The target was a Nudix hydrolase domain-containing protein from Streptomyces.

Target sequence: MPQKTASSGRSYAAHYADVHLIVRQGDEILMGRRVESQRVFPGLFQVPAGLMEEDEPAALAAAREFAEETGATVDPADVRFVHLMHHVSTHAGDPRIAFFFEADRWHGTIGNPEPDKCEGWAWHKTAALPEPMPPYLAVAMQHIADGIPYSQYAWPSA

Starting minibinder sequence: MDLKDLVELVIEAVNKGERLDEVYEAIKNMSKEDFRKLRDALISFFTKEALSSPDGTDQREVMELFDKLMDIFYYLREKLGFN

The predicted pose of the binder on its target:
């Protein structure tokens, strides 16, 4: 759980921040299926993603997660912001500010250095994305396709 | 009972807190493969619900139900040895 910080007696929002990298090749994006033994989202399709570390800019975190998860590298200068999703878990999940970036250039060969976490990475047509995937990810990808830069997921109507 | 009917039973039972013993009885003897098919069908249902209202903000109760169902499926996966 994020810890609240308060210097004035007010309770202020604390969120985890995570990053997602949509890697494009023509009309395809890179996705991988989480292994069934994973604790979170077992068997679901995902993009390269992970939590930001302390003192880590979001675009650098996206590049780092891509390298850790695929073994290929992306230049942070080629990482472009496309969407921010402010979402909340209404149960035991963590509130999140989720950054979404895109890249269409990388170096090296996309492999699978973490086979205990991912079944492998493959290219998928954006017009026929694989199922199942987490609902939030599907919503974010629809917003990105629609050119919408910001969304609120699972919040009450404002 | 076909997969679609079972999905509806599970969603309704968990939503109302009723007939949970019937849900468990239907699931406990499933193969690992059928358990995963049911889970995937539930996820696909909620993905379609989420996409039908891209704002997401009017579906808070639906997303609460999704989270609850996933917690139950994570628990049952461990209990039934379907890792």
């Amino acid at each position: 759980m994020p810890q609240k910080t308060a210097s004035s007696g007010r309770s202020y929002a604390a969120h985890y921040a995570d990053v997602h990298l949509i890697v494009r090749q023509g009309d395809e994006i890179l996705m991988g299926r989480r292994v069934e033994s994973q604790r979170v989202f077992p068997g679901l399709f995902q993009v390269p993603a992970g939590l930001m570390e302390e003192d880590e800019p979001a675009a650098l975190a996206a590049a780092r997660e891509f390298a850790e998860e695929t073994g290929a590298t992306v230049d942070p200068a080629d990482v472009r912001f496309v969407h921010l999703m402010h979402h909340v878990s209404t149960h035991a999940g963590d509130p999140r500010i989720a950054f979404f970036f895109e890249a269409d250039r990388w170096h090296g060969t996309i492999g699978n250095p973490e086979p205990d976490k991912c079944e492998g990475w493959a290219w998928h047509k954006t017009a026929a994305l694989p199922e199942p995937m987490p609902p939030y990810l599907a919503v974010a990808m629809q917003h990105i396709a629609d050119g919408i830069p910001y969304s609120q997921y699972a919040w009450p109507s404002a | 009972m076909d997969l679609k009917d079972l999905v509806e039973l599970v969603i309704e039972a968990v939503n109302k807190g009723e007939r949970l013993d019937e849900v468990y009885e239907a699931i406990k003897n499933m193969s690992k493969e059928d358990f995963r098919k049911l889970r995937d069908a539930l996820i696909s249902f909620f993905t379609k619900e989420a996409l039908s209202s891209p704002d997401g903000t009017d579906q808070r109760e639906v997303m609460e139900l999704f989270d609850k169902l996933m917690d139950i499926f994570y628990y049952l996966r461990e209990k039934l040895g379907f890792n």

All structures and binding outcomes here were predicted from computer models of the complex, not measured.

The first candidate, R39L/L51I, was predicted to bind far worse than the starting design. The binder's R39, in helix 3, had formed a salt bridge with target E36 and a hydrogen bond to the backbone of target P42. Leucine can make neither, and it found no lasting contact. Further along the helix, L51 had rested against target A138, V139 and Q142, while isoleucine reached only A138. Either loss could have contributed, and the starting design remained the current lead.

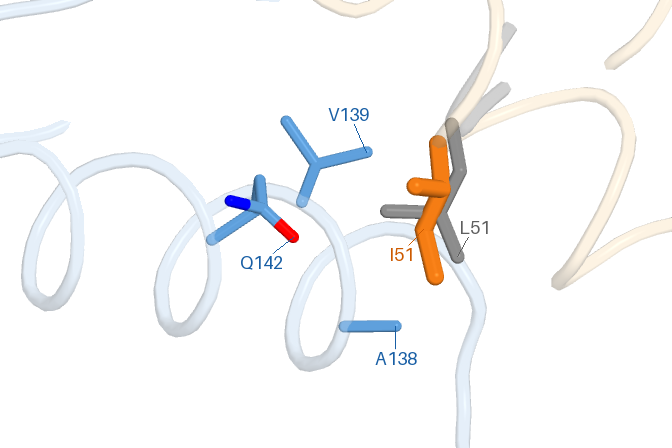
L51I beside target A138, V139 and Q142, with the old side chain in gray, the new one in orange and target residues in blue. In every panel, a dashed line is a polar contact in that particular model; only those that persist from model to model count as bonds in the text.

K48R/R60Y favored binding in the model and became the current lead. Binder position 48 had no consistent contact with the target as either lysine or arginine. In helix 4, R60 had touched only target P156, whereas tyrosine lay along A154, W155 and P156, and the binder's neighboring Q59 settled against A154 too. A broad aromatic ring covering this loop is a plausible explanation, though the two substitutions were not tested separately.

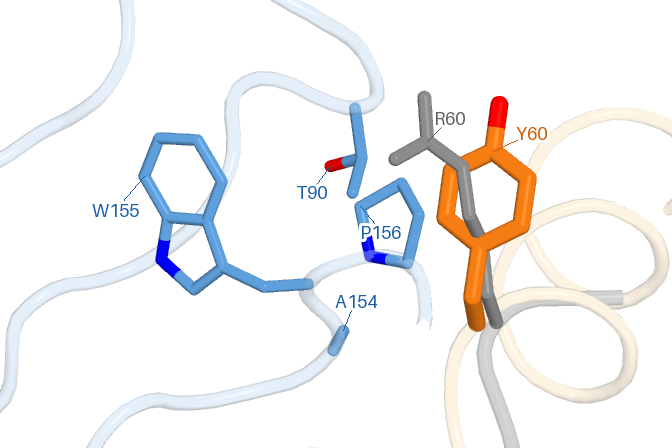
R60Y near target T90, A154, W155 and P156.

With I43V/M63E, predicted affinity rose above that of the current lead, and both substitutions were kept. The smaller valine preserved the contacts with target L44 and P132. Glutamate retained methionine's packing against target Y153 and A154, extended it to H87 and T90, and added a hydrogen bond to Y153. That suggests a site suited to a long side chain with a polar tip. Elsewhere, binder T47, F66 and D67 picked up contacts with target P135, F41 and H91, respectively.

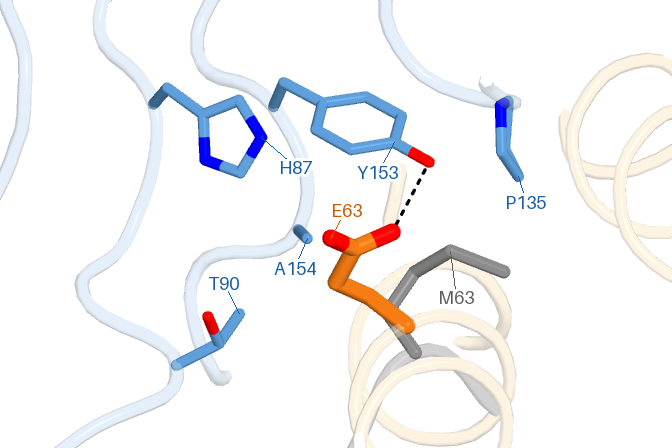
M63E among target H87, T90, Y153 and A154.

The binder with L9V/S44T roughly matched the current lead in predicted binding and was not carried forward. Position 9, in helix 1, did not engage the target before or after. At binder position 44, serine's hydrogen bond to target E131 gave way to threonine packing against the same residue, apparently an even trade.

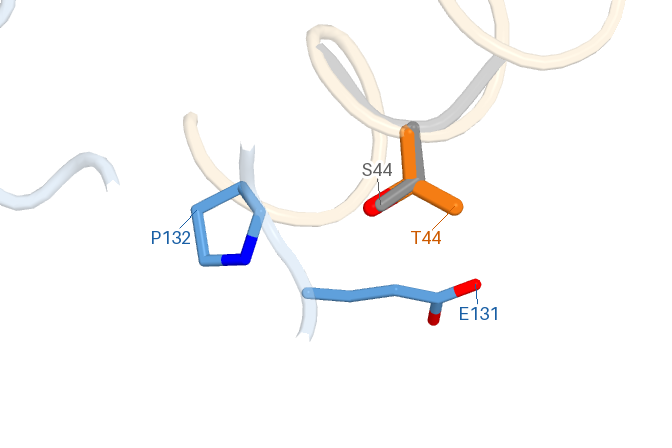
S44T next to target E131 and P132.

Computed binding after I27V/F46V/T57A/Y74M was better than that of the current lead, so all four were adopted. The clearest change was in helix 4, where Y74 had by now only grazed target R39, while the flexible methionine packed against target R39 and P42. Binder position 27 made no regular contact, and positions 46 and 57 still just brushed target P135 and S157. Binder F66 also gained target L44, while D67 lost a hydrogen bond to target T90. Methionine may have fitted the loop better, but its share of the gain could not be isolated.

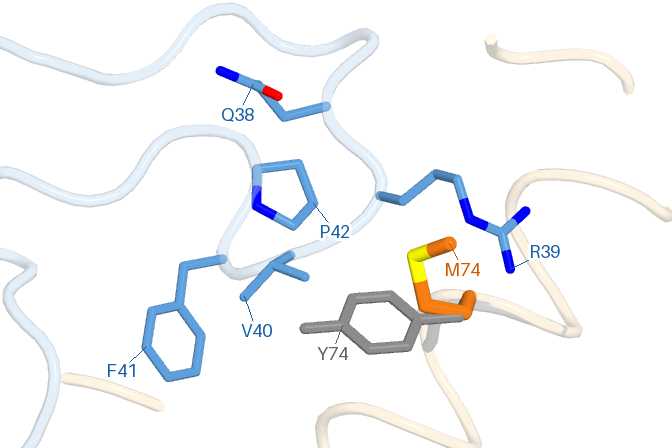
Y74M beside the target loop from Q38 to P42.

D5E/S44T had an essentially neutral influence on predicted binding, and the current lead stood. Binder position 5, in helix 1, found no target partner with either acidic side chain. Threonine at 44 again exchanged the hydrogen bond to target E131 for packing, reinforcing the impression that this bond was replaceable.

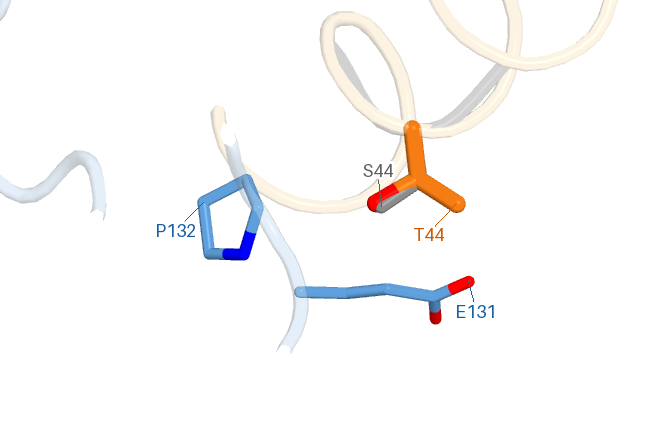
S44T with target E131 and P132.

The T47N/L51F variant's predicted affinity sank below that of the current lead. Asparagine kept threonine's hydrogen bond to the backbone of target M133 but lost its packing against P135, perhaps for want of a methyl group. Phenylalanine touched target Q142 as well as A138 and V139. Other contacts shifted both ways: binder A57 and D67 gained hydrogen bonds, while R48 lost a salt bridge it had acquired with target E131, and Y60 and E63 gave up some packing. With no single cause evident, the pair was set aside.

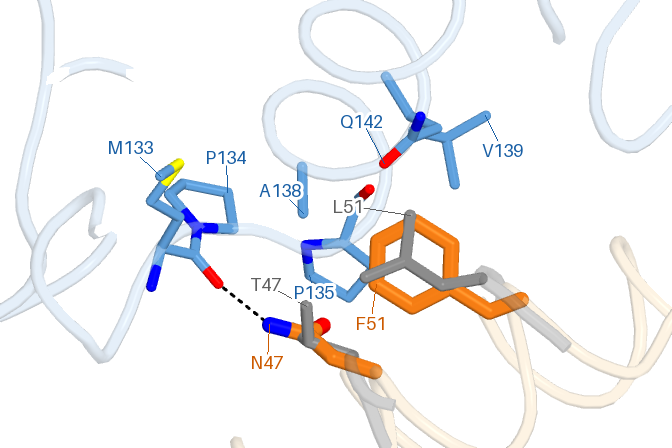
T47N and L51F along target M133, P135, A138, V139 and Q142.

The binder with S44N/Q59I/Y60R/M74A was expected to bind about as well as the current lead, which stayed in place. Asparagine kept the hydrogen bond to target E131 and added packing against E131 and P132. Isoleucine lost the packing and backbone hydrogen bond that Q59 had made with target A154, but the new arginine next door bonded to that backbone instead, while swapping target W155 for T90. Alanine at 74 no longer reached target R39 or P42. Gains and losses may simply have canceled.

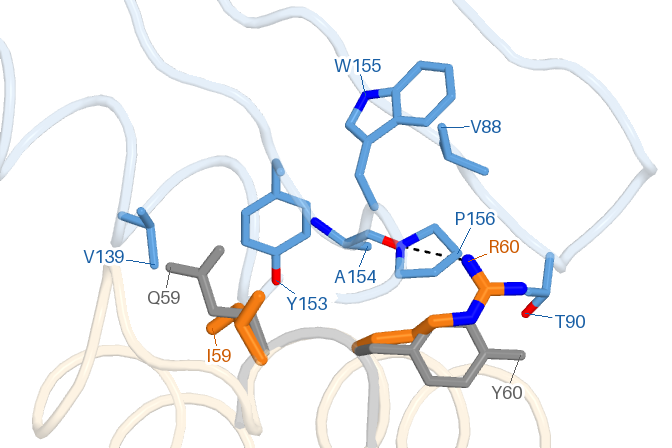
Y60R and Q59I near target T90 and the stretch from Y153 to P156.

Modeled binding after R39H/A50T was worse than that of the current lead, and neither substitution was kept. Histidine preserved the hydrogen bond to the backbone of target P42 and touched G43, but the salt bridge to target E36 disappeared. Threonine at 50 made firmer contact with target P135, while binder M74 and R77 lost their holds on target P42 and Q38. Both replacements of binder R39 had now broken the salt bridge and fared poorly, suggesting that its positive charge mattered, although each came with a second substitution.

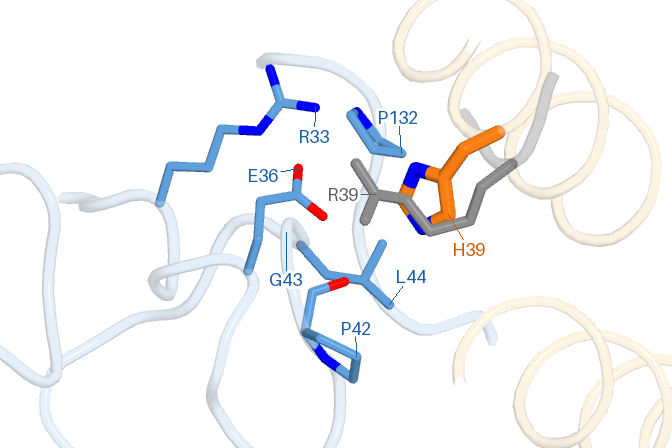
R39H among target R33, E36, P42 and G43.

V43W/Q59T, both within the binding surface, disfavored binding in the prediction and were dropped. Tryptophan reached target P42 in addition to L44 and P132, but binder R39 lost its hydrogen bond to P42 and M74 lost its packing there. The bulky ring may have crowded out better interactions. At binder position 59, the shorter threonine still bonded to the backbone of target A154 but no longer packed against that residue.

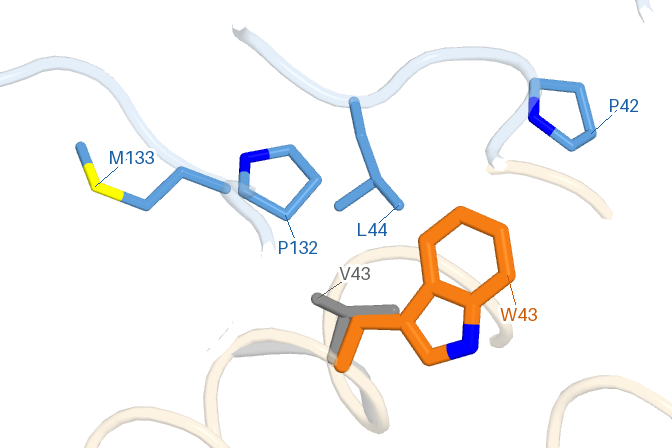
V43W beside target P42, L44, P132 and M133.

The L51E/R77K variant's computed affinity stayed about level with the current lead, which was retained. Glutamate touched target A138 and Q142 in place of leucine's A138 and V139, so position 51 did not seem to require a hydrophobic residue. Lysine kept arginine's hydrogen bond to the backbone of target E36 but not the one to Q38. New hydrogen bonds between binder E64 and target H91 may have offset that loss.

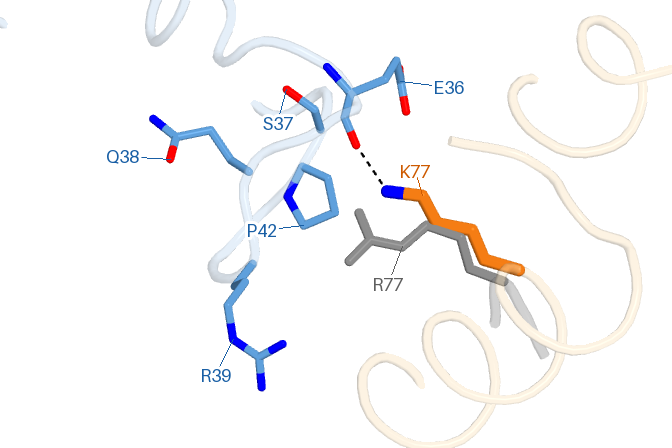
R77K near target E36, S37 and Q38.

The binder with V14A/F73L was predicted to outbind the current lead and took its place. Neither position 14, in helix 1, nor position 73, in helix 4, made sustained contact with the target before or after, so direct contacts did not explain the result. The smaller side chains might have changed how the helices settled together. Binder E64 gained hydrogen bonds to the side chain and backbone of target H91, Y60 shifted from target W155 to V88, and M74 let go of target P42.

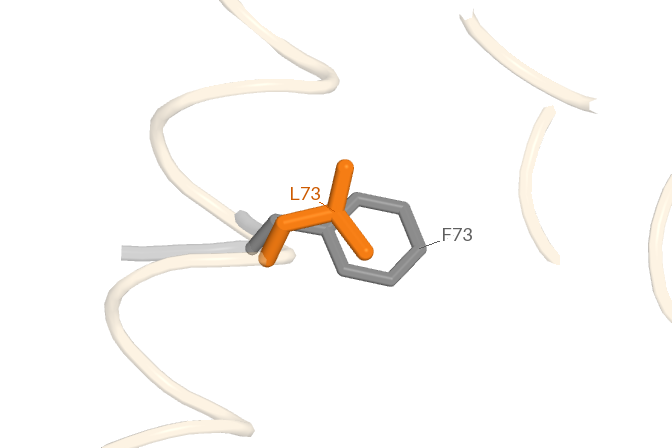
F73L, with no target residue close enough to be drawn.

Predicted binding after T47V/E63W was far worse than that of the current lead. Valine resembles threonine in shape and still packed against target P135, but without a hydroxyl it could not bond to the backbone of M133. Tryptophan touched target T90 and A154 but lost both the packing and the hydrogen bond with Y153. The bonds from binder E64 to target H91 vanished too. Removing polar anchors from both interface helices at once probably accounted for the large drop, and the candidate was discarded.

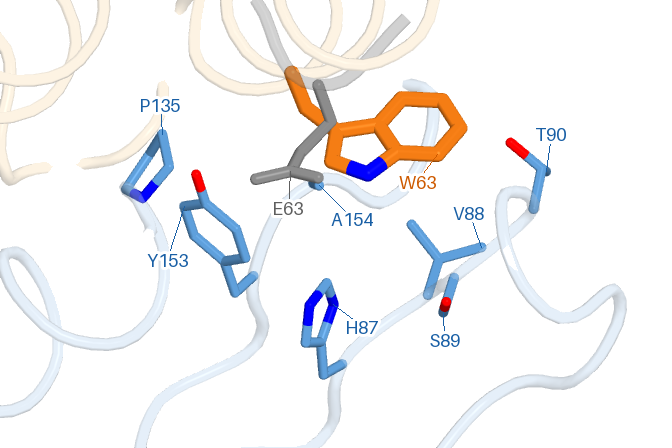
E63W among target H87, T90, Y153 and A154.

V46I/Q59N weakened modeled binding, leaving the current lead unchanged. The larger isoleucine packed against target P135, but binder T47 lost its own contact with that proline. Asparagine at 59, like threonine earlier, kept the backbone hydrogen bond to target A154 while losing the packing there, and binder E64 lost its bond to the backbone of target H91. Glutamine's length may have helped, though the earlier candidate containing Q59I suggested that other changes could compensate for its absence.

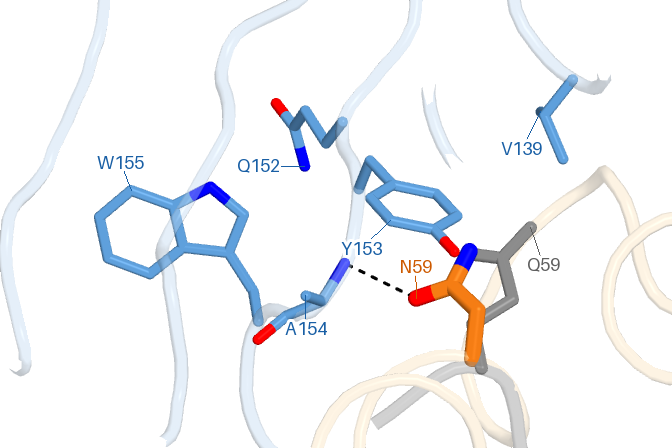
Q59N next to target Y153, A154 and W155.

The D40N/V43A variant's expected affinity fell below that of the current lead, and it was not adopted. Asparagine still lay against target P132 but, being neutral, lost aspartate's salt bridge to target R33. Alanine kept the contacts with target L44 and P132, though with less hydrophobic surface to offer. The missing charge was a likely contributor, alongside the loss of the hydrogen bonds from binder E64 to target H91.

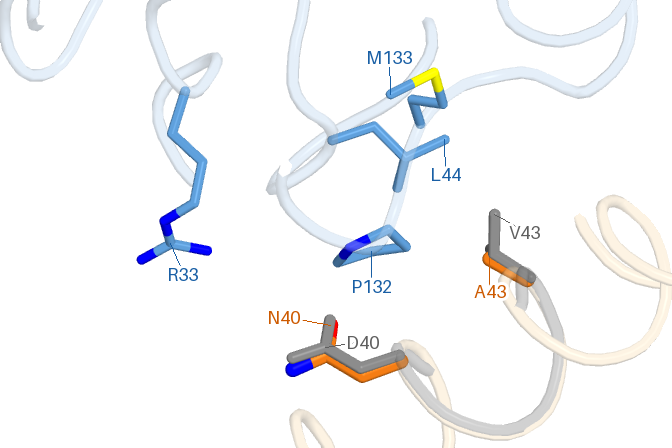
V43A and D40N beside target R33, L44 and P132.

The best design overall was the one produced by V14A/F73L, which also carried K48R/R60Y, I43V/M63E and I27V/F46V/T57A/Y74M. It was predicted to bind far better than the starting design, and its interface was modeled with confidence.

Final sequence: MDLKDLVELVIEAANKGERLDEVYEAVKNMSKEDFRKLRDALVSFVTREALSSPDGADQYEVEELFDKLMDILMYLREKLGFN

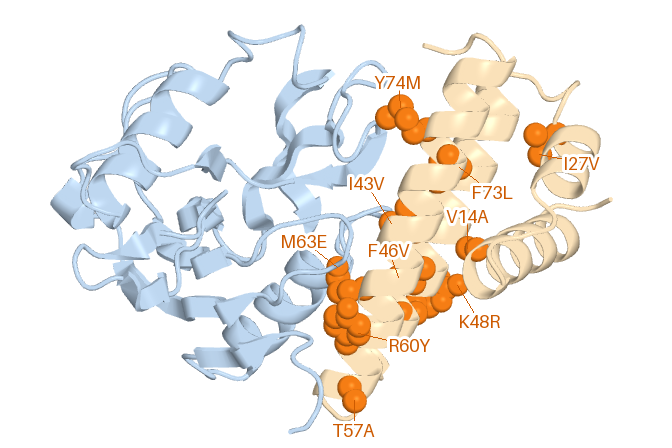
The final complex, with the target in pale blue, the binder in pale orange and side chains that differ from the start as orange spheres.

For this target, the predictions favored a binder that combined polar anchors with close packing along helices 3 and 4. On helix 3, that meant arginine at 36 and 39 for target E36, aspartate at 40 for target R33, and a medium-sized hydrophobic residue at 43 against target L44 and P132. Threonine at 47 supplied both a hydrogen bond to the backbone of target M133 and packing against P135.

On helix 4, they favored glutamine at 59 and tyrosine at 60 around target A154, glutamates at 63 and 64 to bond with target Y153 and H91, and a basic residue at 77 to reach the backbone of target E36. Binder F66 provided hydrophobic packing against target F41, L44 and P135, though it, like R36 and E64, was never varied. Binder positions 44, 51 and 74 appeared more tolerant, and smaller residues at 14 and 73 helped as a pair without touching the target.

Because substitutions always came in groups, the warnings are inferences. The predictions argued against neutralizing binder position 39 or 40, making 43 very large or very small, shortening 59 without compensation, and replacing the hydrogen-bonding side chains at 47 and 63 with hydrophobic ones.